Editing a minibinder against Perkinsus GPN-loop GTPase 3

The target is GPN-loop GTPase 3 from Perkinsus, possibly a single domain of the protein.

Target sequence: MTKFGQLVMGPAGSGKSTYCNTVYEHYAAIGRPVRVINLDPAAESFAYPCAVNICDLVSLDDVVEECELGPNGGLVMAMEYVLEEGLDWLEEEISQFNDDEYFMLDCPGQIELYSHIPVMKDLVDFLTNRLDMRLCGVYCLDVMFISDTPKFISGALSALSVMINIDLPHVNVLTKCDLVASSEDRLEEFLECDTTDLCLKIQEGISDKMKHLTIKMAELLQEYSLVSFTQVDRDDEDSIERLLEMVNLAIQYGENLEPEDKDYLPEEEMDGSDEVDLNDFNQL

Starting binder sequence: MRIEYLERILRKIEEVLEEFYDLWDDVKDADDGDEDEKEFIEERMEQLSFLRDILERELERERRRER

Structure prediction before any mutation:
């Protein structure tokens, strides 16, 4: 039986934790069980009810103190420990949930984990091959990136790097849109315009040479249609539904269910539950 | 991913990196250089180099799969 979910990534402060909670609350409101899993050893607090916390196995603070490493080296070592010693523990923690449940995987944000060493790719291979998860990658960027073109381009390049390295179906999400009321009109332009058009609104105060280079980077991103963004506003249910339709189509969530039987599947005997979210699968 | 797709992206990134290297040569020697511009150029060159390295690794992996 296949597990479904999202691999949620993005730099520190990008709103990953809030995004995970937004999806959790959306599905809770329609009676679908979702489990949110922290895979970031550096996490200190969560916006969501955490079902499995990698920090119970290994935390960045403990590694930094015990090994006298800097934060980046400590994070690398913590993730290597997960891969070397922690995969059985992680499998046990995840296997306690029902097979048809939906998972939100809150990942470390440090780009070094996705480019220089194979730890995140190896972890994703464990999740998809050993745990049989169908995952969509979701890369979160702070909405403030759209007001600072160099920062936006840097974020987009990081998203592209992650997308290529992880090799999952992939969606980029603008987060924290509820915090920037005066830029709502820009968000619509951003969603309607390609990346190059937004970058051509380049800020004053940079030299013509820097503007040229910024444009060349934006053209790179546009030419391959690799970087497009979906707005998620936790106060806008339509935005959440549109994102989830994209993600769930890419991972085939809700397909291959027996239509009649899935609508009225016998309750799982051991939990006598109605937590199976069958009304979301009626459309198969 | 398809090999041809990865090769096209990699080629484009190398072209962009070359333009950054050319600009860096002009800027780093300027006596009146803007330190914010120098930092921007260095950071972007580093970031593009990371992306190039990821692409080269993935391209090698895909080529092994097809052999």
């Amino acid at each position: 039986m296949t597990k479904f979910g999202q691999l949620v990534m993005g730099p520190a402060g990008s709103g990953k934790s809030t995004y995970c909670n937004t999806v959790y609350e959306h599905y809770a409101a329609i009676g679908r069980p979702v489990r949110v899993i922290n895979l970031d050893p550096a996490a200190e607090s969560f916006a969501y009810p955490c079902a499995v916390n990698i920090c119970d196995l290994v935390s960045l603070d403990d590694v930094v103190e015990e090994c006298e490493l800097g934060p980046n080296g400590g994070l690398v070592m913590a993730m290597e420990y997960v891969l070397e010693e922690g995969l059985d523990w992680l499998e046990e923690e995840i296997s306690q949930f029902n097979d048809d449940e939906y998972f939100m995987l809150d990942c470390p944000g440090q780009i070094e984990l996705y480019s220089h060493i194979p730890v995140m790719k190896d972890l994703v291979d464990f999740l998809t091959n050993r745990l049989d998860m169908r995952l969509c990658g979701v890369y979160c960027l702070d909405v403030m990136f759209i007001s600072d073109t160099p920062k936006f381009i840097s974020g987009a390049l990081s998203a592209l790097s992650v997308m290529i390295n992880i090799d999952l179906p992939h969606v980029n999400v603008l987060t924290k849109c509820d915090l920037v009321a005066s830029s709502e009109d820009r968000l619509e332009e951003f969603l309607e315009c390609d990346t190059t058009d937004l970058c051509l609104k380049i800020q004053e105060g940079i030299s013509d040479k820097m503007k040229h280079l910024t444009i060349k980077m934006a053209e790179l991103l546009q030419e391959y249609s690799l970087v497009s963004f979906t707005q998620v506003d936790r106060d806008d249910e339509d935005s959440i539904e549109r994102l989830l339709e994209m993600v769930n189509l890419a991972i085939q969530y809700g397909e291959n269910l027996e239509p009649e039987d899935k609508d009225y599947l016998p309750e799982e005997e051991m939990d006598g539950s109605d937590e199976v979210d069958l009304n979301d699968f009626n459309q198969l | 991913m398809r090999i041809e797709y990865l090769e096209r992206i990699l080629r484009k990134i190398e072209e962009v990196l070359e333009e950054f290297y050319d600009l860096w040569d002009d800027v780093k020697d300027a006596d009146d250089g803007d330190e914010d511009e120098k930092e921007f150029i260095e950071e972007r060159m580093e970031q593009l180099s990371f992306l190039r390295d990821i692409l080269e690794r993935e391209l090698e992996r895909e080529r092994r799969r097809e052999r």

Nothing here is measured at the bench; every structure and outcome comes from a structure prediction model.

Design 1 changes the starting binder, the first parent, with I to V at position 13 and L to K at position 48. I13, on binder helix 1, rests against target L220, while L48, on helix 2, only grazes target L157 and L220. Our model estimates that the pair sharply diminishes binding. It cannot place the binder reliably, so there are no new contacts to read. A charge beside two leucines and a shorter side chain at 13 could each disturb the nonpolar packing. Both edits are dropped.

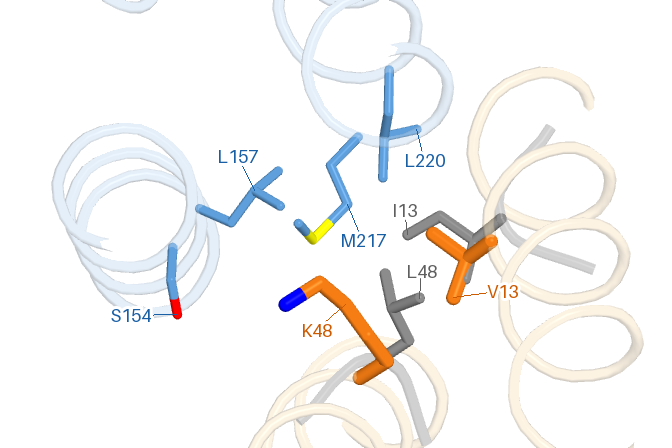
L48K and I13V near target S154, L157, M217 and L220, with old side chains gray, new ones orange and target residues blue. In every panel, a dashed line is a polar contact in that particular model; some don't hold up in repeat predictions, and the text doesn't count them.

Design 2 has I to Y at position 9, L to N at position 51 and I to A at position 54. On helix 1, I9 touches target Y224. On helix 2, L51 lies against target L160 and S161, and I54 against S115, S161, I164 and N165. With these edits, the binder is predicted to grip the target more loosely than the parent does. Y9 spreads over target L160, L220, Y224 and L226, but N51 gives up L160 while hydrogen bonding to S161, and A54 hardly reaches I164 and N165. The nonpolar surface lost from helix 2 may outweigh what the tyrosine adds. The parent stays.

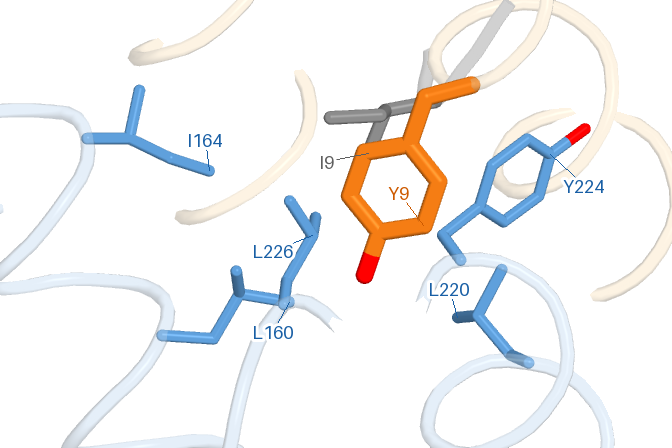
I9Y with target L160, I164, L220, Y224 and L226.

Design 3 has E to G at position 19, F to M at position 20 and E to L at position 58. E19 hydrogen bonds to target H212 and forms a salt bridge with K216, F20 sits on target L213 and M217, and E58 brushes I164 and N165. The three edits on the binder: predicted binding down versus the parent. M20 keeps the phenylalanine's partners, G19 loses the polar bonds, and L58 finds no lasting contact. Glycine also tends to weaken a helix, which makes it a plausible but unproven cause. None is kept.

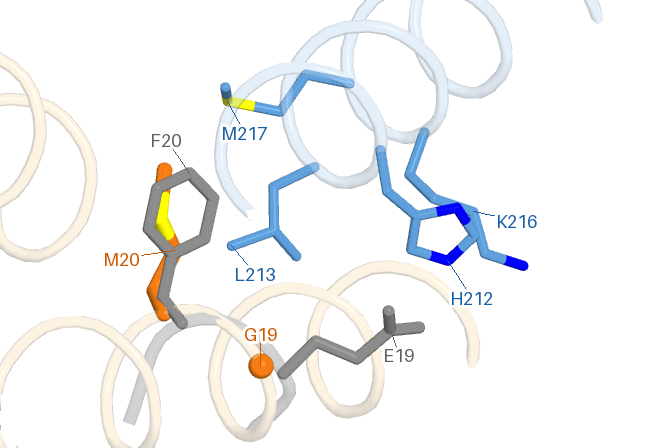
F20M and E19G with target H212, L213, K216 and M217.

Design 4 has E to R at position 58, where the helix 2 glutamate makes only glancing contact with target I164 and N165. Our model estimates that this edit boosts binding. R58 lies along target I164, hydrogen bonds to its backbone and forms a salt bridge with D167. Binder R61 gains a hydrogen bond to the target N165 backbone, and binder R65 also pairs with D167. Arginine probably suits this spot because it offers reach, hydrogen bond donors and a charge opposite to the aspartate. This becomes the parent.

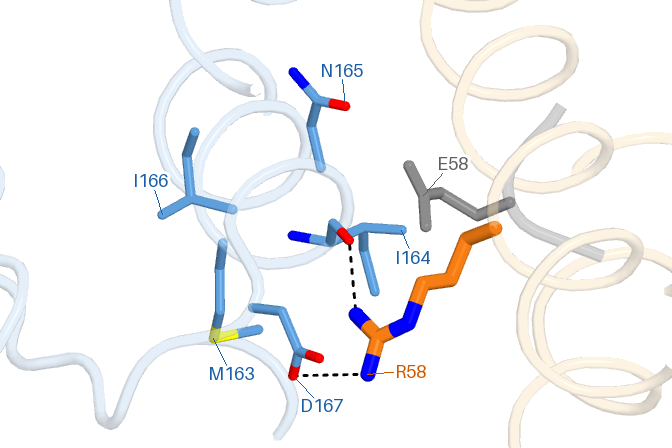
E58R with target M163, I164, N165, I166 and D167.

Design 5 has E to Y at position 19, L to M at position 23 and F to Y at position 50. E19 bonds with target H212 and K216, L23 touches target K209 and L213, and F50 touches S115 and H116. Once these edits are made, the binder is expected to hold the target about as tightly as the parent does. Y19 leans on H212 and K216 without the polar bonds, M23 keeps the same partners, and Y50 retains H116. Packing may substitute for the salt bridge at 19, a trade that glycine could not offer. The parent is unchanged.

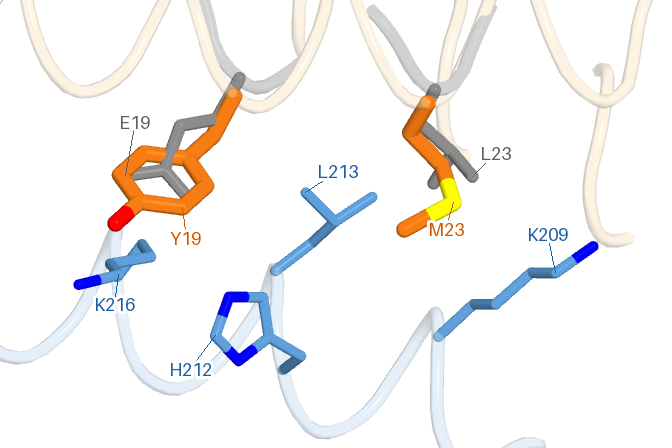
E19Y and L23M with target K209, H212, L213 and K216.

Design 6 has Q to T at position 47. This helix 2 glutamine hydrogen bonds to target S154 and S158 and rests on L157. Threonine at 47 on the binder: computed binding down versus the parent. T47 keeps only the L157 contact, and binder R8 and F40 lose their packing against target Y224 and M217, respectively. Threonine is likely too short to reach the serines, and its branching suits a helix less well. Q47 stays.

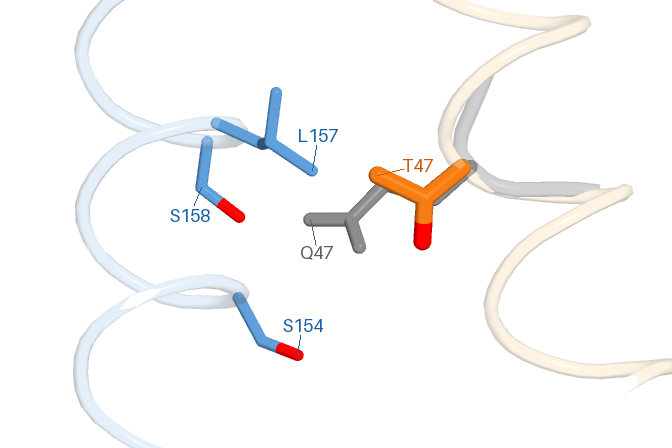
Q47T with target S154, L157 and S158.

Design 7 has Y to R at position 5, early in helix 1, where the tyrosine lies against target Y224, L226 and L284. Our model estimates that the edit leaves binding essentially unchanged. R5 replaces that packing with a hydrogen bond to the Y224 backbone, so an aromatic ring seems dispensable here. The edit is not carried forward.

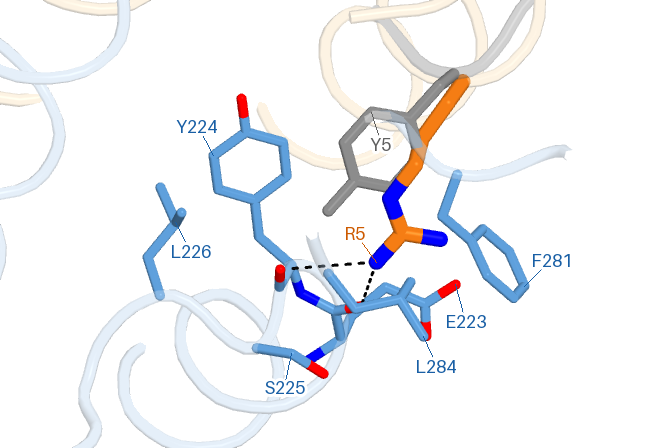
Y5R with target E223, Y224, S225, L226, F281 and L284.

Design 8 has F to K at position 20, Q to R at position 47 and I to Y at position 54. F20 covers target L213 and M217, Q47 bonds to target S154 and S158, and I54 sits among S115, S161, I164 and N165. With these edits, the binder is predicted to grip far more loosely than the parent does. No trustworthy bound arrangement emerges. A charge on a nonpolar patch, a longer side chain at the serines and a bulky ring at 54 are all possible causes, and this design cannot separate them. All are discarded.

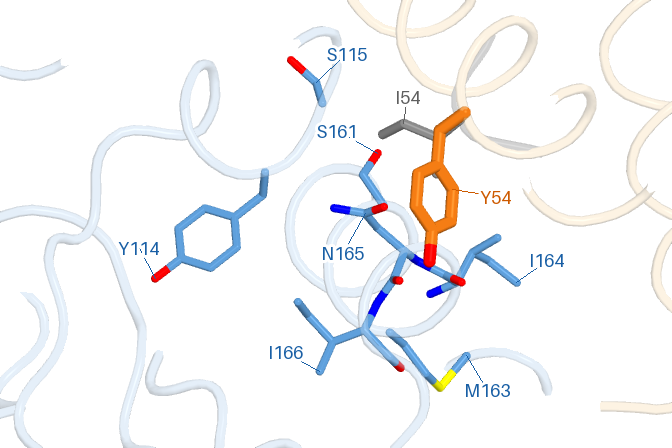
I54Y, with the variant laid onto the parent's pose, beside target Y114, S115, S161, M163, I164, N165 and I166.

Design 9 has R to M at position 57. The helix 2 arginine hydrogen bonds to the backbone of target S115 and touches H116, both in a loop. Methionine at 57 on the binder: predicted binding up versus the parent. M57 keeps the H116 contact without the hydrogen bond. Binder F50 gains target I111 and S161, while binder I54 leaves S161. A flexible, uncharged side chain may let this stretch of helix settle more favorably against the target. This is the new parent.

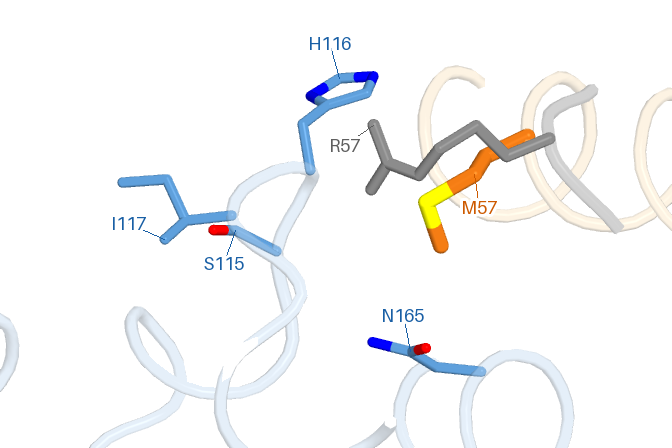
R57M with target S115, H116, I117 and N165.

Design 10 has R to S at position 2, V to I at position 16 and I to A at position 54. R2, ahead of helix 1, has no stable target contact, V16 just skims target K216 and M217, and I54 touches target S115, I164 and N165. Our model estimates that together the edits make no real difference to binding. S2 remains uninvolved, I16 meets K216, M217 and L220, and A54 touches S115 and S161 but loses I164 and N165. A gain at 16 may be cancelling a loss at 54. The parent stays.

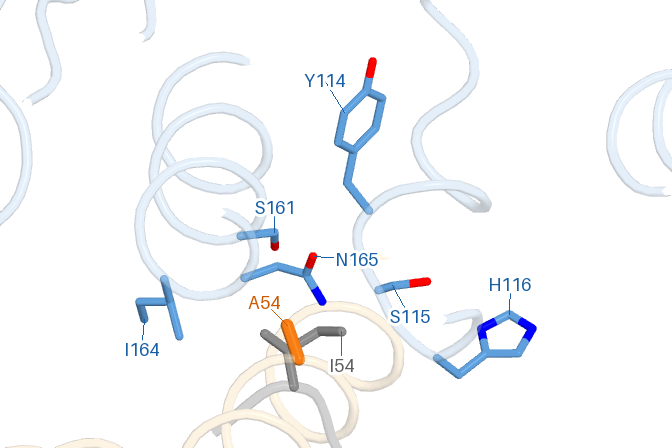
I54A with target Y114, S115, H116, S161, I164 and N165.

Design 11 has F to L at position 50, where the ring on helix 2 contacts target I111, S115 and S161. Once this edit is made, the modelled grip is about as tight as the parent's. L50 touches only S115, and binder I54 regains target S161, perhaps making up the difference. Together with the earlier tyrosine, this suggests that position 50 accepts several large side chains. F50 is retained.

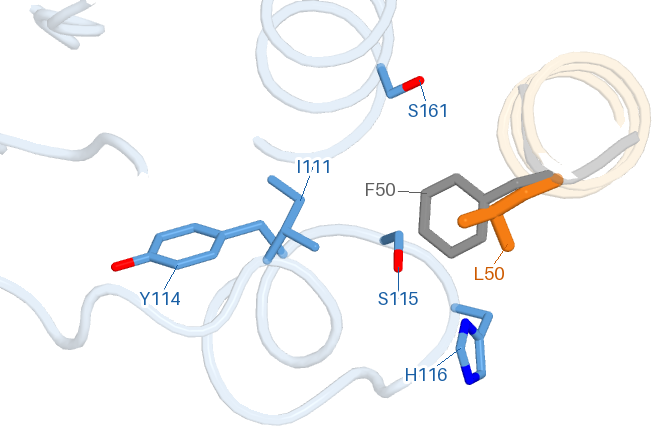
F50L with target I111, Y114, S115, H116 and S161.

Design 12 has L to I at position 6, R to L at position 8 and E to S at position 62. L6 makes no persistent target contact, R8 touches and hydrogen bonds to target Y224, and E62 sits near the like-charged target D167. The three edits on the binder: predicted binding far down versus the parent. L8 still touches Y224 without the hydrogen bond, and neither I6 nor S62 holds a contact. Binder R61 loses target K121 and its bond to the N165 backbone. The lost hydrogen bonds may contribute, but the contacts do not explain so large a drop. The edits are dropped.

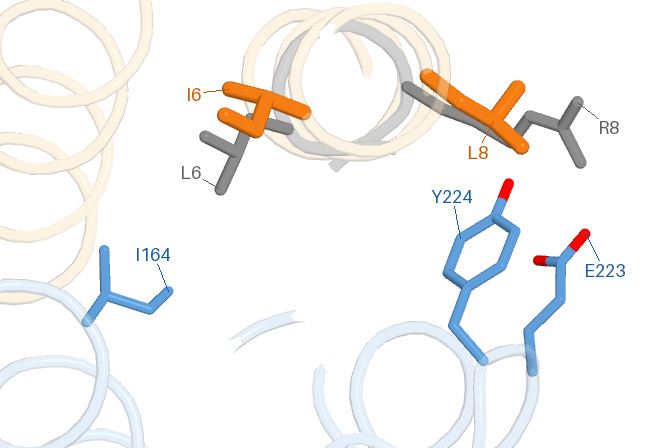
R8L and L6I with target I164, E223 and Y224.

Design 13 has V to I at position 16 and L to V at position 55. V16, on helix 1, scarcely reaches target K216 and M217, and L55, on helix 2, rests on target I164. Our model estimates that the pair boosts binding. I16 again fits against K216, M217 and L220, and V55 keeps I164. Binder E19 gains target L213, although binder Y5 and K12 lose contacts around the target's 223 to 226 loop. Isoleucine's extra carbon plausibly fills a gap against the target helix, but neither edit is tested alone. Both pass into the new parent.

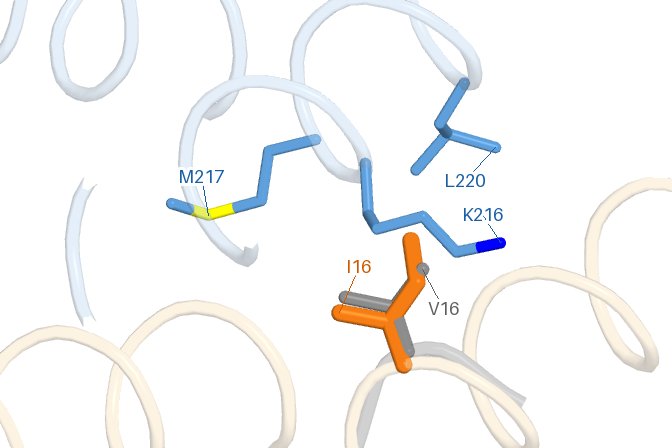
V16I with target K216, M217 and L220.

Design 14 has L to H at position 23, late in helix 1, where the leucine touches target K209 and L213. With this edit, the binder is predicted to hold on about as tightly as the parent does. H23 keeps both partners, while binder E19 loses L213. Since methionine also kept them, this position probably needs some bulk more than one particular chemistry. The parent is unchanged.

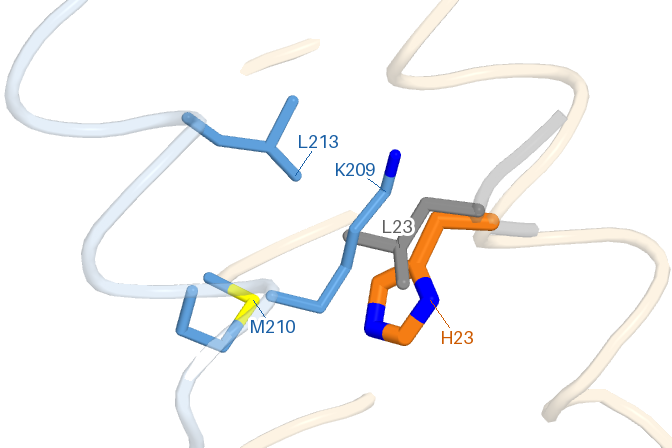
L23H with target K209, M210 and L213.

Design 15 has I to N at position 9 and I to L at position 54. In this parent, I9 touches target L226, and I54 touches target S115, I164 and N165. The two edits on the binder: computed binding far down versus the parent. N9 shifts to Y224, L54 trades I164 for S161, and binder Q47 loses a hydrogen bond to target S154. Polar asparagine may suit the surface near L226 poorly, and leucine may lack the shape to meet I164. Either could be responsible, and both isoleucines stay.

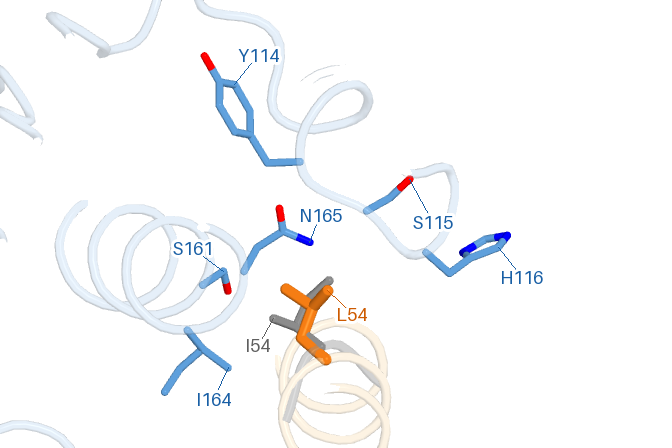
I54L with target Y114, S115, H116, S161, I164 and N165.

Design 16 has Y to M at position 5, L to H at position 23 and F to Q at position 40. Y5 now has no regular target contact, L23 touches target K209 and L213, and F40, on helix 2, lies on target P150 and M210. Our model estimates that these edits boost binding. M5 reaches target Y224, H23 adds M210, and Q40 keeps M210 while leaving P150. Binder R44 now hydrogen bonds to the P150 backbone and touches I153, possibly using room the ring vacates. Binder K12 regains a salt bridge with target E223, while binder I13 loses L220. Histidine alone made no predicted difference, so the gain probably involves position 5, position 40 or the combination. All three are kept.

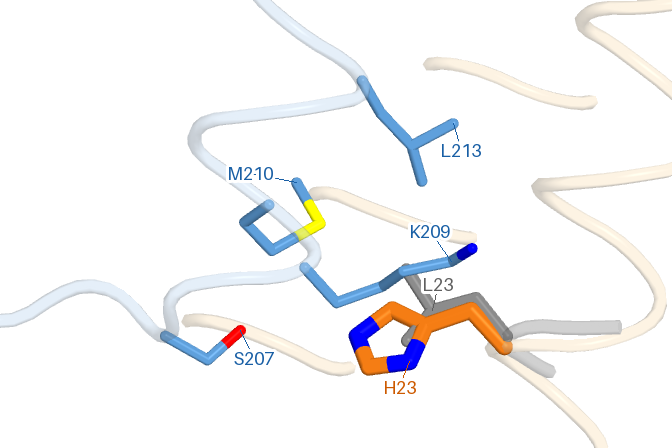
L23H with target S207, K209, M210 and L213.

Design 16 is the best overall, with a confidently modelled interface and far stronger predicted binding than the start. It carries M5, I16, H23, Q40, V55, M57 and R58.

Final binder sequence: MRIEMLERILRKIEEILEEFYDHWDDVKDADDGDEDEKEQIEERMEQLSFLRDIVEMRLERERRRER

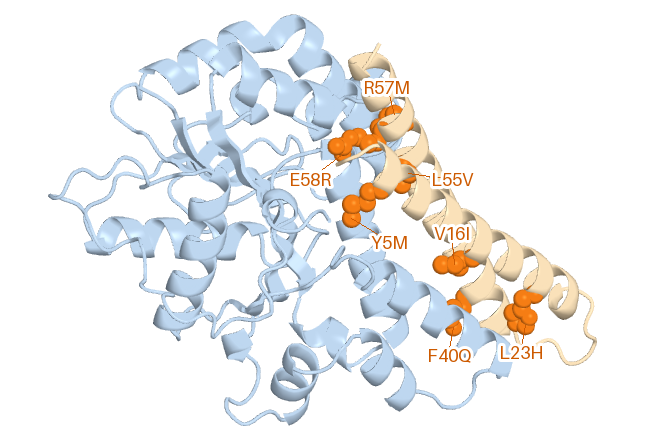
The whole final complex, with the target pale blue, the binder pale orange and side chains that differ from the start as orange spheres.

On binder helix 1, the predictions favor nonpolar side chains along the target surface from M210 to L226: isoleucine at 9 and 16 and phenylalanine at 20. Polar residues flank them, with R8 bonding to target Y224, K12 to E223, and E19 to K209, H212 and K216. Positions 5 and 23 look more permissive.

On helix 2, they favor residues that can hydrogen bond around target P150 and S154, namely R44 and Q47, with Q40 and I41 against target M210. Further along, they favor nonpolar residues at 50, 51, 54 and 55 against target I111, S115, L160, S161 and I164. The clearest single gains are uncharged methionine at 57 beside target H116 and arginine at 58 facing target D167.

The predictions argue against shortening Q47 to threonine. More tentatively, because these edits come in groups, they disfavor lysine at 20 or 48, asparagine at 9 or 51, glycine at 19, leucine at 8 and replacing the isoleucine at 54.